Mutations in an antibody Fv modelled against a TfoX N-terminal domain-containing protein

The starting design was an antibody Fv whose six CDR loops lay across helices and neighbouring loops and strands of a TfoX N-terminal domain-containing protein from Acetobacteraceae. All structures and binding changes were computed predictions, not measurements.

Target: MRQPDRLADLVVELLDPLGPVSARRMFGGVGLFHRGLMFGLIVRDELFLKAGAANLAAFEAAGEAAFSYETRTGTHTLRSYWRCPPDLLDDGETFRDWARKAIEAATEASRAKPKAPRRRATGP

Starting design: VH: DVQLVESGGGLVQPGGSRKLSCSASGFTFSSSAMHWVRQAPEKGLEWVAYISSGGDSKYYADTVKGRFTISRDDPKNTLFLQMTSLRSEDTAMYYCVRIGVTKSGKDVFFWGQGTTLTVSS VL: DIVMTQATSSVPVTPGESVSISCRSSKSLRSYSGLLFLYWFLQRPGQSPQLLIYRGSRRASGVPDRFSGSGSGTAFTLTISRLEAEDVGVYYCMQGLESPVTFGAGTKLELK

Co-folded model of the target and the binder:
């Protein structure tokens, strides 16, 4: 699959006011990182953002779905990534609000950082 | 104001080498992907090379692969194109290009004035 | 690579008329939920290219409303209504969906 360079570049530039965002190839797609923490994922030309307790409802209210896929190694925690409404890419200020909450979700997940997987409902 | 200023062109013999520079200002260079685009005399536009923000991804036109290397120095806001094994068909105006977006989500393109490379005996 | 085709290389024009310039792509330029990565540039004599239309139909800042873009999928049109003398130059379409970004060969507008 052709890597969607423009989408990744668009996202990195739109999010610059939040502090530097880096895009790195991973998982057959592009990971989006802020201060070393992944908060976004671009796969098959679609953008997904990290969801936690504080922002999950917004994705559901927008009618979006969690990113899910199977690998040979089993199920991954990428199920905490939800599709970003594509219309947000035309509204930089609203997009940054959603991205800020995704970064917060990634930060909270990092603080709760266990050696073993945690159940979603028990996170901080 | 966004500015892109290319330099380093001039006359070079076939087989020679040259390094082009592009000095950038007026935007967050380190968050921007950058491109080189060239235009041979009386010809159309040809994309040459791409480098991602941060420099992790680089792509080249088939006509220049193995001979040209794109690079960036983010602290100095400078984009480079190192050219080797130059051929007469590399004679062109070379443009430094930012393909970017405003904070509101509008696409923008910024082109430098260009620097001319002439490859001739 | 995505091939961009501008079949017409030159169009003689008269100020005040409407002119259309066509561009085709070898692959759909539509991406993520309908984002269209098709662009139009004008290169005036002695100048660097200037963006006119982005994402198929949106005018860049400072571009007069006599310039409009249309089309979808693989066929695109730039229309200039009430053409002015300063609109002469070479018009390029470009795709930005995939690397390498690629340009059409250009369509030159010249005063009759």

Binder residues carry H: (heavy) or L: (light) and are numbered sequentially along each chain; target residues have no prefix. The heavy chain followed an acidic helix face formed by D5, D9, E13 and D16. The light chain set L:Y32 among L7, L47 and P86 and formed salt bridges with R2 and D90. Each mutant was built on and compared with the best design so far, called the reference.

L:R58->Q + L:S99->N was predicted to weaken the interaction greatly. L:R58 in CDR-L2 had paired with D90, while L:S99 in CDR-L3 had hydrogen-bonded to D5 and, through its backbone, to R2. Losing a positive charge beside D90 may have mattered, but the mutant had no reliable pose to examine.

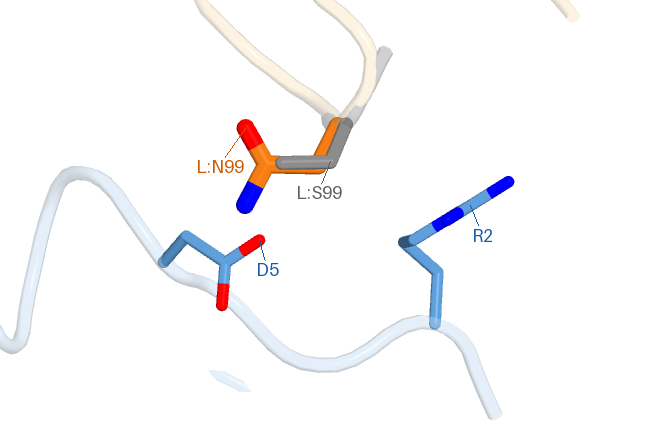
L:S99->N overlaid on the earlier pose near R2 and D5, with the old side chain gray, the new one orange and target residues blue. Dashes in these pictures mark polar contacts in a single prediction; the text follows the consensus of the predictions, so the two can differ.

The L:Y32->W mutant was a far worse predicted binder than the reference. This CDR-L1 tyrosine had nestled against L7, D45, E46, L47 and P86. The mutant could not be placed with confidence, possibly because the larger indole did not fit that enclosure.

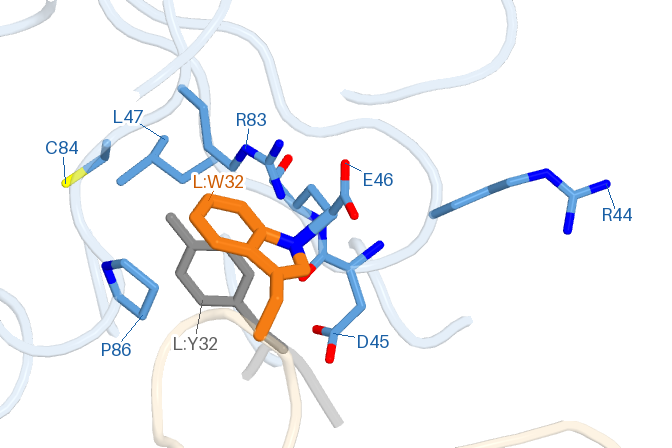
L:Y32->W with R44, D45, E46, L47, R83, C84 and P86.

Carrying L:R58->N + L:S99->G, the modelled complex appeared much less stable, and its pose was uncertain. Asparagine could not supply the charge for the D90 salt bridge, and glycine lacked the hydroxyl that had bonded to D5. Either loss could have been responsible.

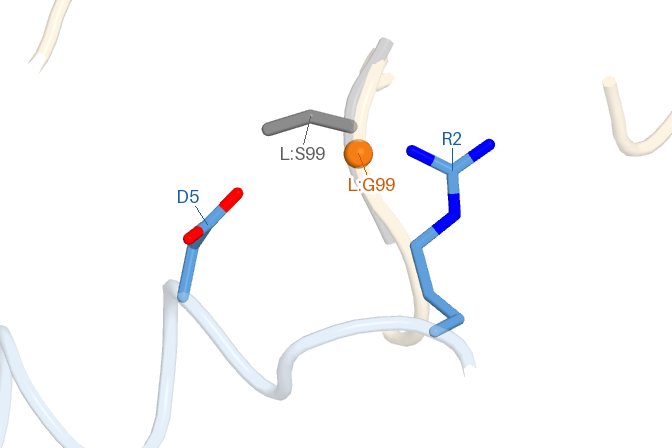
L:S99->G overlaid on the earlier pose near R2 and D5.

H:S31->L + H:G100->S weakened the predicted interaction. H:S31 in CDR-H1 had hydrogen-bonded to D16, and H:G100 in CDR-H3 had only grazed R6 and E13. The Fv adopted a different pose, in which the leucine met D87 and L88 and bonded through its backbone to T94, while the new serine bonded to the D90 backbone. These contacts apparently did not compensate for leaving the original arrangement.

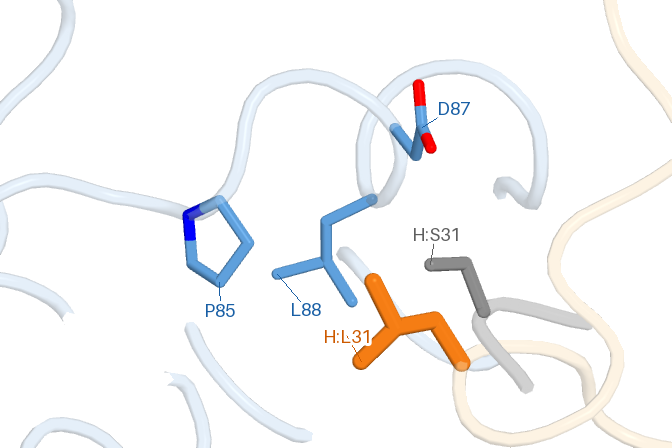
H:S31->L near P85, D87 and L88, with the old binder overlaid on the new pose.

The H:S31->N + L:F37->Y mutant was expected to bind less well than the reference. Asparagine kept the hydrogen bond to D16, and the tyrosine in CDR-L1 rested on R6 as phenylalanine had. However, H:T28 and position H:31 no longer packed against D16, nor L:S33 against P86, suggesting a looser fit.

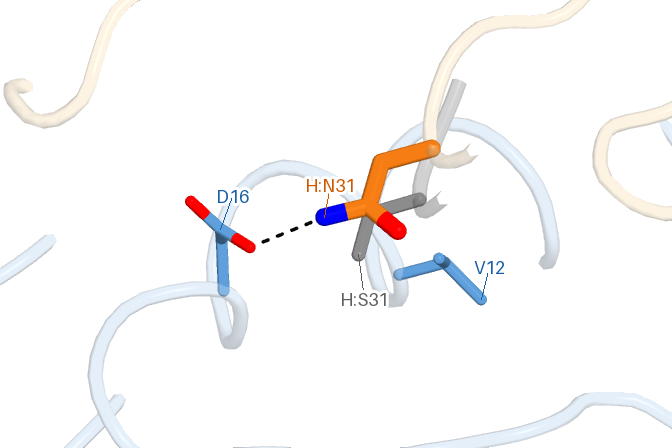
H:S31->N with V12 and D16.

With L:S31->K + L:R55->T, the computed complex looked far less stable. L:S31 in CDR-L1 had hydrogen-bonded to D45, and L:R55 in CDR-L2 had made a second salt bridge to D90. No dependable pose emerged. Short, neutral threonine could not replace that bridge, although the lysine might also have contributed.

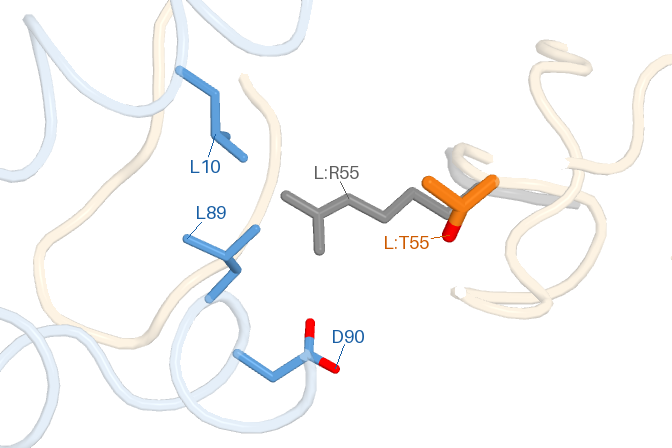
L:R55->T overlaid on the earlier pose near L10, L89 and D90.

L:S31->R strengthened the predicted interaction, and this mutant replaced the starting design as the reference. Arginine packed against D45 and exchanged the serine's hydrogen bond for a salt bridge. Those gains seemingly outweighed the nearby like charge of R2 and the loss of packing between L:S33 and P86.

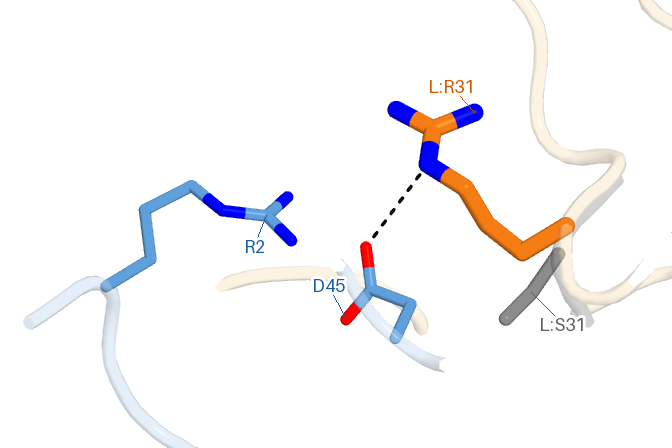
L:S31->R with R2 and D45.

The H:I99->L + L:R55->K mutant was modelled as a much poorer binder. H:I99 in CDR-H3 had only brushed R6 and E13, whereas L:R55 had paired with D90. Lysine preserves charge but lacks arginine's flat, two-pronged grip on a carboxylate, and leucine's different branching could have disturbed the loop. Without a trustworthy pose, neither explanation could be preferred.

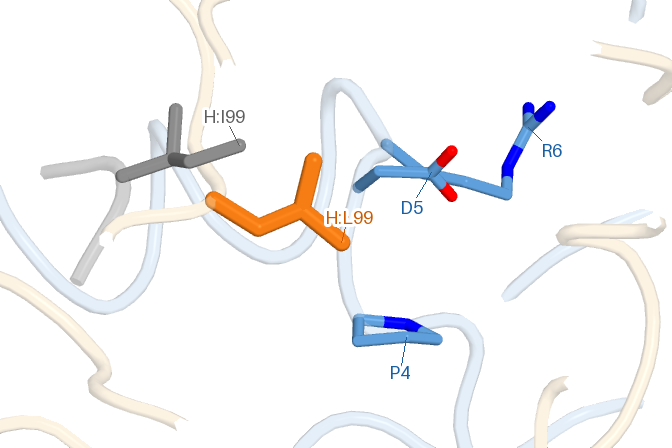
H:I99->L with P4, D5 and R6.

Bearing H:Y50->F + L:R58->E, the complex was predicted to be far less stable and had no well-defined pose. The first mutation removed the CDR-H2 hydroxyl that had bonded to D9. The second turned a salt-bridge partner of D90 into a like charge, which would probably repel it.

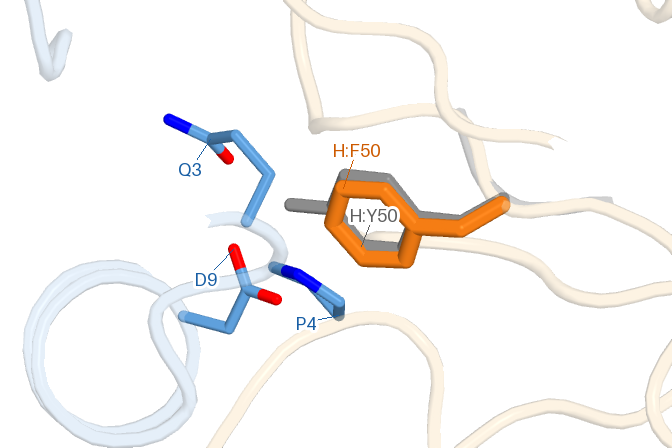
H:Y50->F overlaid on the earlier pose near Q3, P4 and D9.

H:Y50->F alone sharply weakened the computed interaction. The ring lost both its hydrogen bond and its packing with D9 and lay against P4 instead. H:T28 and H:S31 also lost contacts with D16, so the hydroxyl may have helped align the heavy chain along the helix.

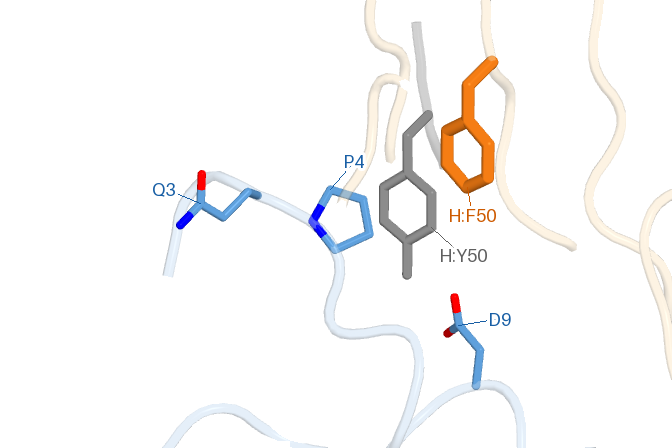
H:Y50->F with Q3, P4 and D9.

The H:S57->W + L:R31->I mutant was a better predicted binder and became the reference. In CDR-H2, serine had scarcely reached R25, whereas tryptophan spread over A23, R24, R25 and V30. Isoleucine gave up the D45 salt bridge but kept the packing there and removed the positive charge near R2. Elsewhere, R6 lost its bonds to H:G100 and H:D107. Added surface burial or reduced repulsion could explain the gain, but the two were not tested separately.

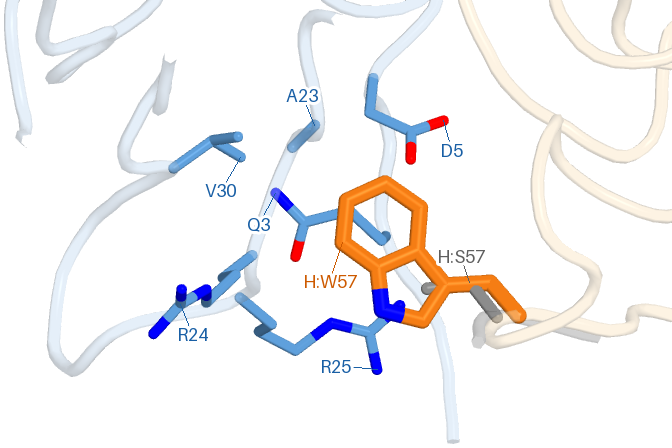
H:S57->W with Q3, D5, A23, R24, R25 and V30.

With H:R98->G + L:R58->H, the modelled complex appeared much less stable. The arginines had formed salt bridges with E13 and D90, respectively, which neither glycine nor a mostly neutral histidine was likely to maintain. Glycine may also have loosened CDR-H3, though the pose was too uncertain to tell.

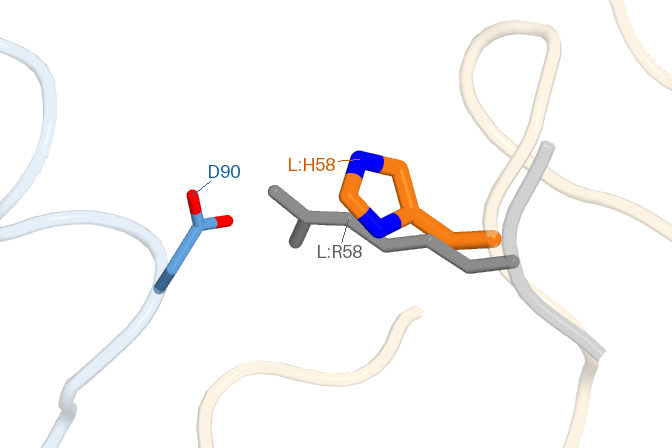
L:R58->H overlaid on the earlier pose near D90.

H:Y59->Q + L:K27->E was predicted to strengthen the interaction, and both mutations were carried forward. H:Y59 in CDR-H2 had touched M1 and hydrogen-bonded to R25, while glutamine made only marginal contact with D5. H:W57 left R24, packed against Q3 and bonded to D5, and H:Y50 gained packing with D5. The smaller side chain may have let these rings settle. Position L:27 in CDR-L1 had no persistent target contact before or after, so any contribution from it was presumably indirect.

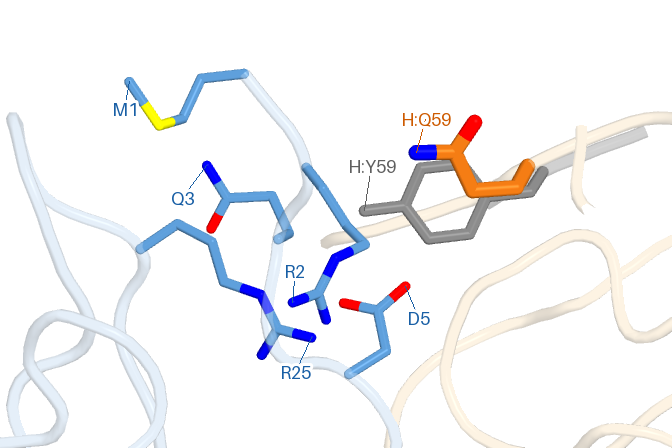
H:Y59->Q with M1, R2, Q3, D5 and R25.

The H:S104->R + L:R55->L mutant was expected to bind far worse than the reference. H:S104 in CDR-H3 had shared a backbone-to-backbone hydrogen bond with G92, but arginine merely skimmed D90. Leucine lost the D90 salt bridge and found no steady partner, and H:I99 and H:G100 lost contacts with R6. Releasing two adjacent attachments plausibly unsettled this edge of the interface.

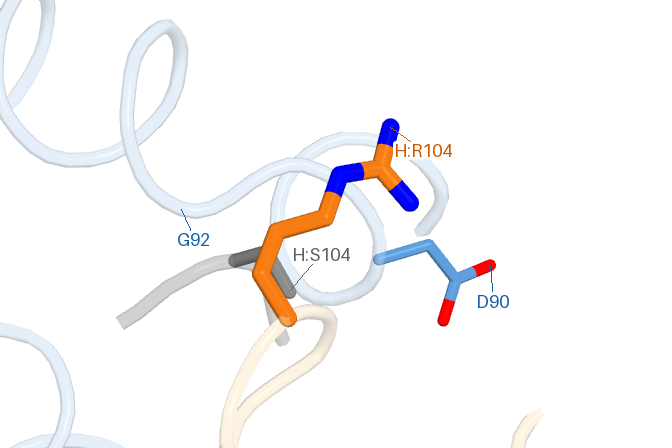
H:S104->R with D90 and G92.

The best design overall carried H:S57->W + H:Y59->Q + L:K27->E + L:S31->I. It had a confidently modelled interface and was predicted to bind far better than the starting design.

Final design: VH: DVQLVESGGGLVQPGGSRKLSCSASGFTFSSSAMHWVRQAPEKGLEWVAYISSGGDWKQYADTVKGRFTISRDDPKNTLFLQMTSLRSEDTAMYYCVRIGVTKSGKDVFFWGQGTTLTVSS VL: DIVMTQATSSVPVTPGESVSISCRSSESLRIYSGLLFLYWFLQRPGQSPQLLIYRGSRRASGVPDRFSGSGSGTAFTLTISRLEAEDVGVYYCMQGLESPVTFGAGTKLELK

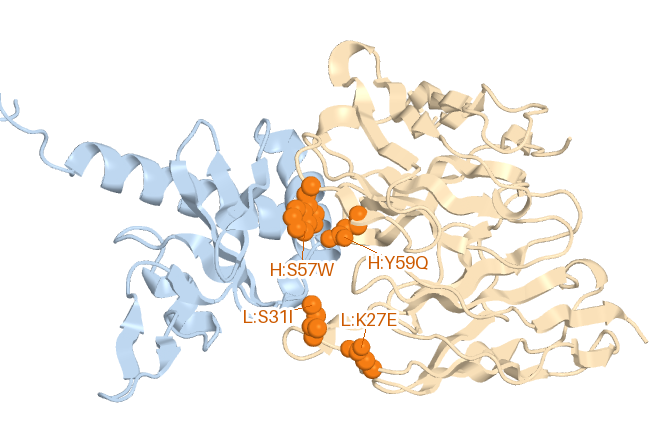
The final complex, with the target pale blue, the binder pale orange and side chains that differ from the start as orange spheres.

The predictions favored polar partners for the target's acidic residues: tyrosine at H:50 for D9, small hydroxyl side chains at H:28 and H:31 for D16, arginine at H:98 for E13, and arginines at L:55 and L:58 for D90. Every mutant altering one of those three arginines fared far worse, although each also carried a second mutation. Packing came from H:V101 against L10 and L14 and from L:Y32 among L7, L47 and P86. In paired mutations, the predictions also favored a large aromatic at H:57 near R25, glutamine at H:59 and glutamate at L:27. At L:31 they favored a side chain able to pack against D45, not necessarily a charged one. The clearest things to avoid were removing the H:Y50 hydroxyl and enlarging L:Y32 to tryptophan, followed by replacing the arginines facing D90.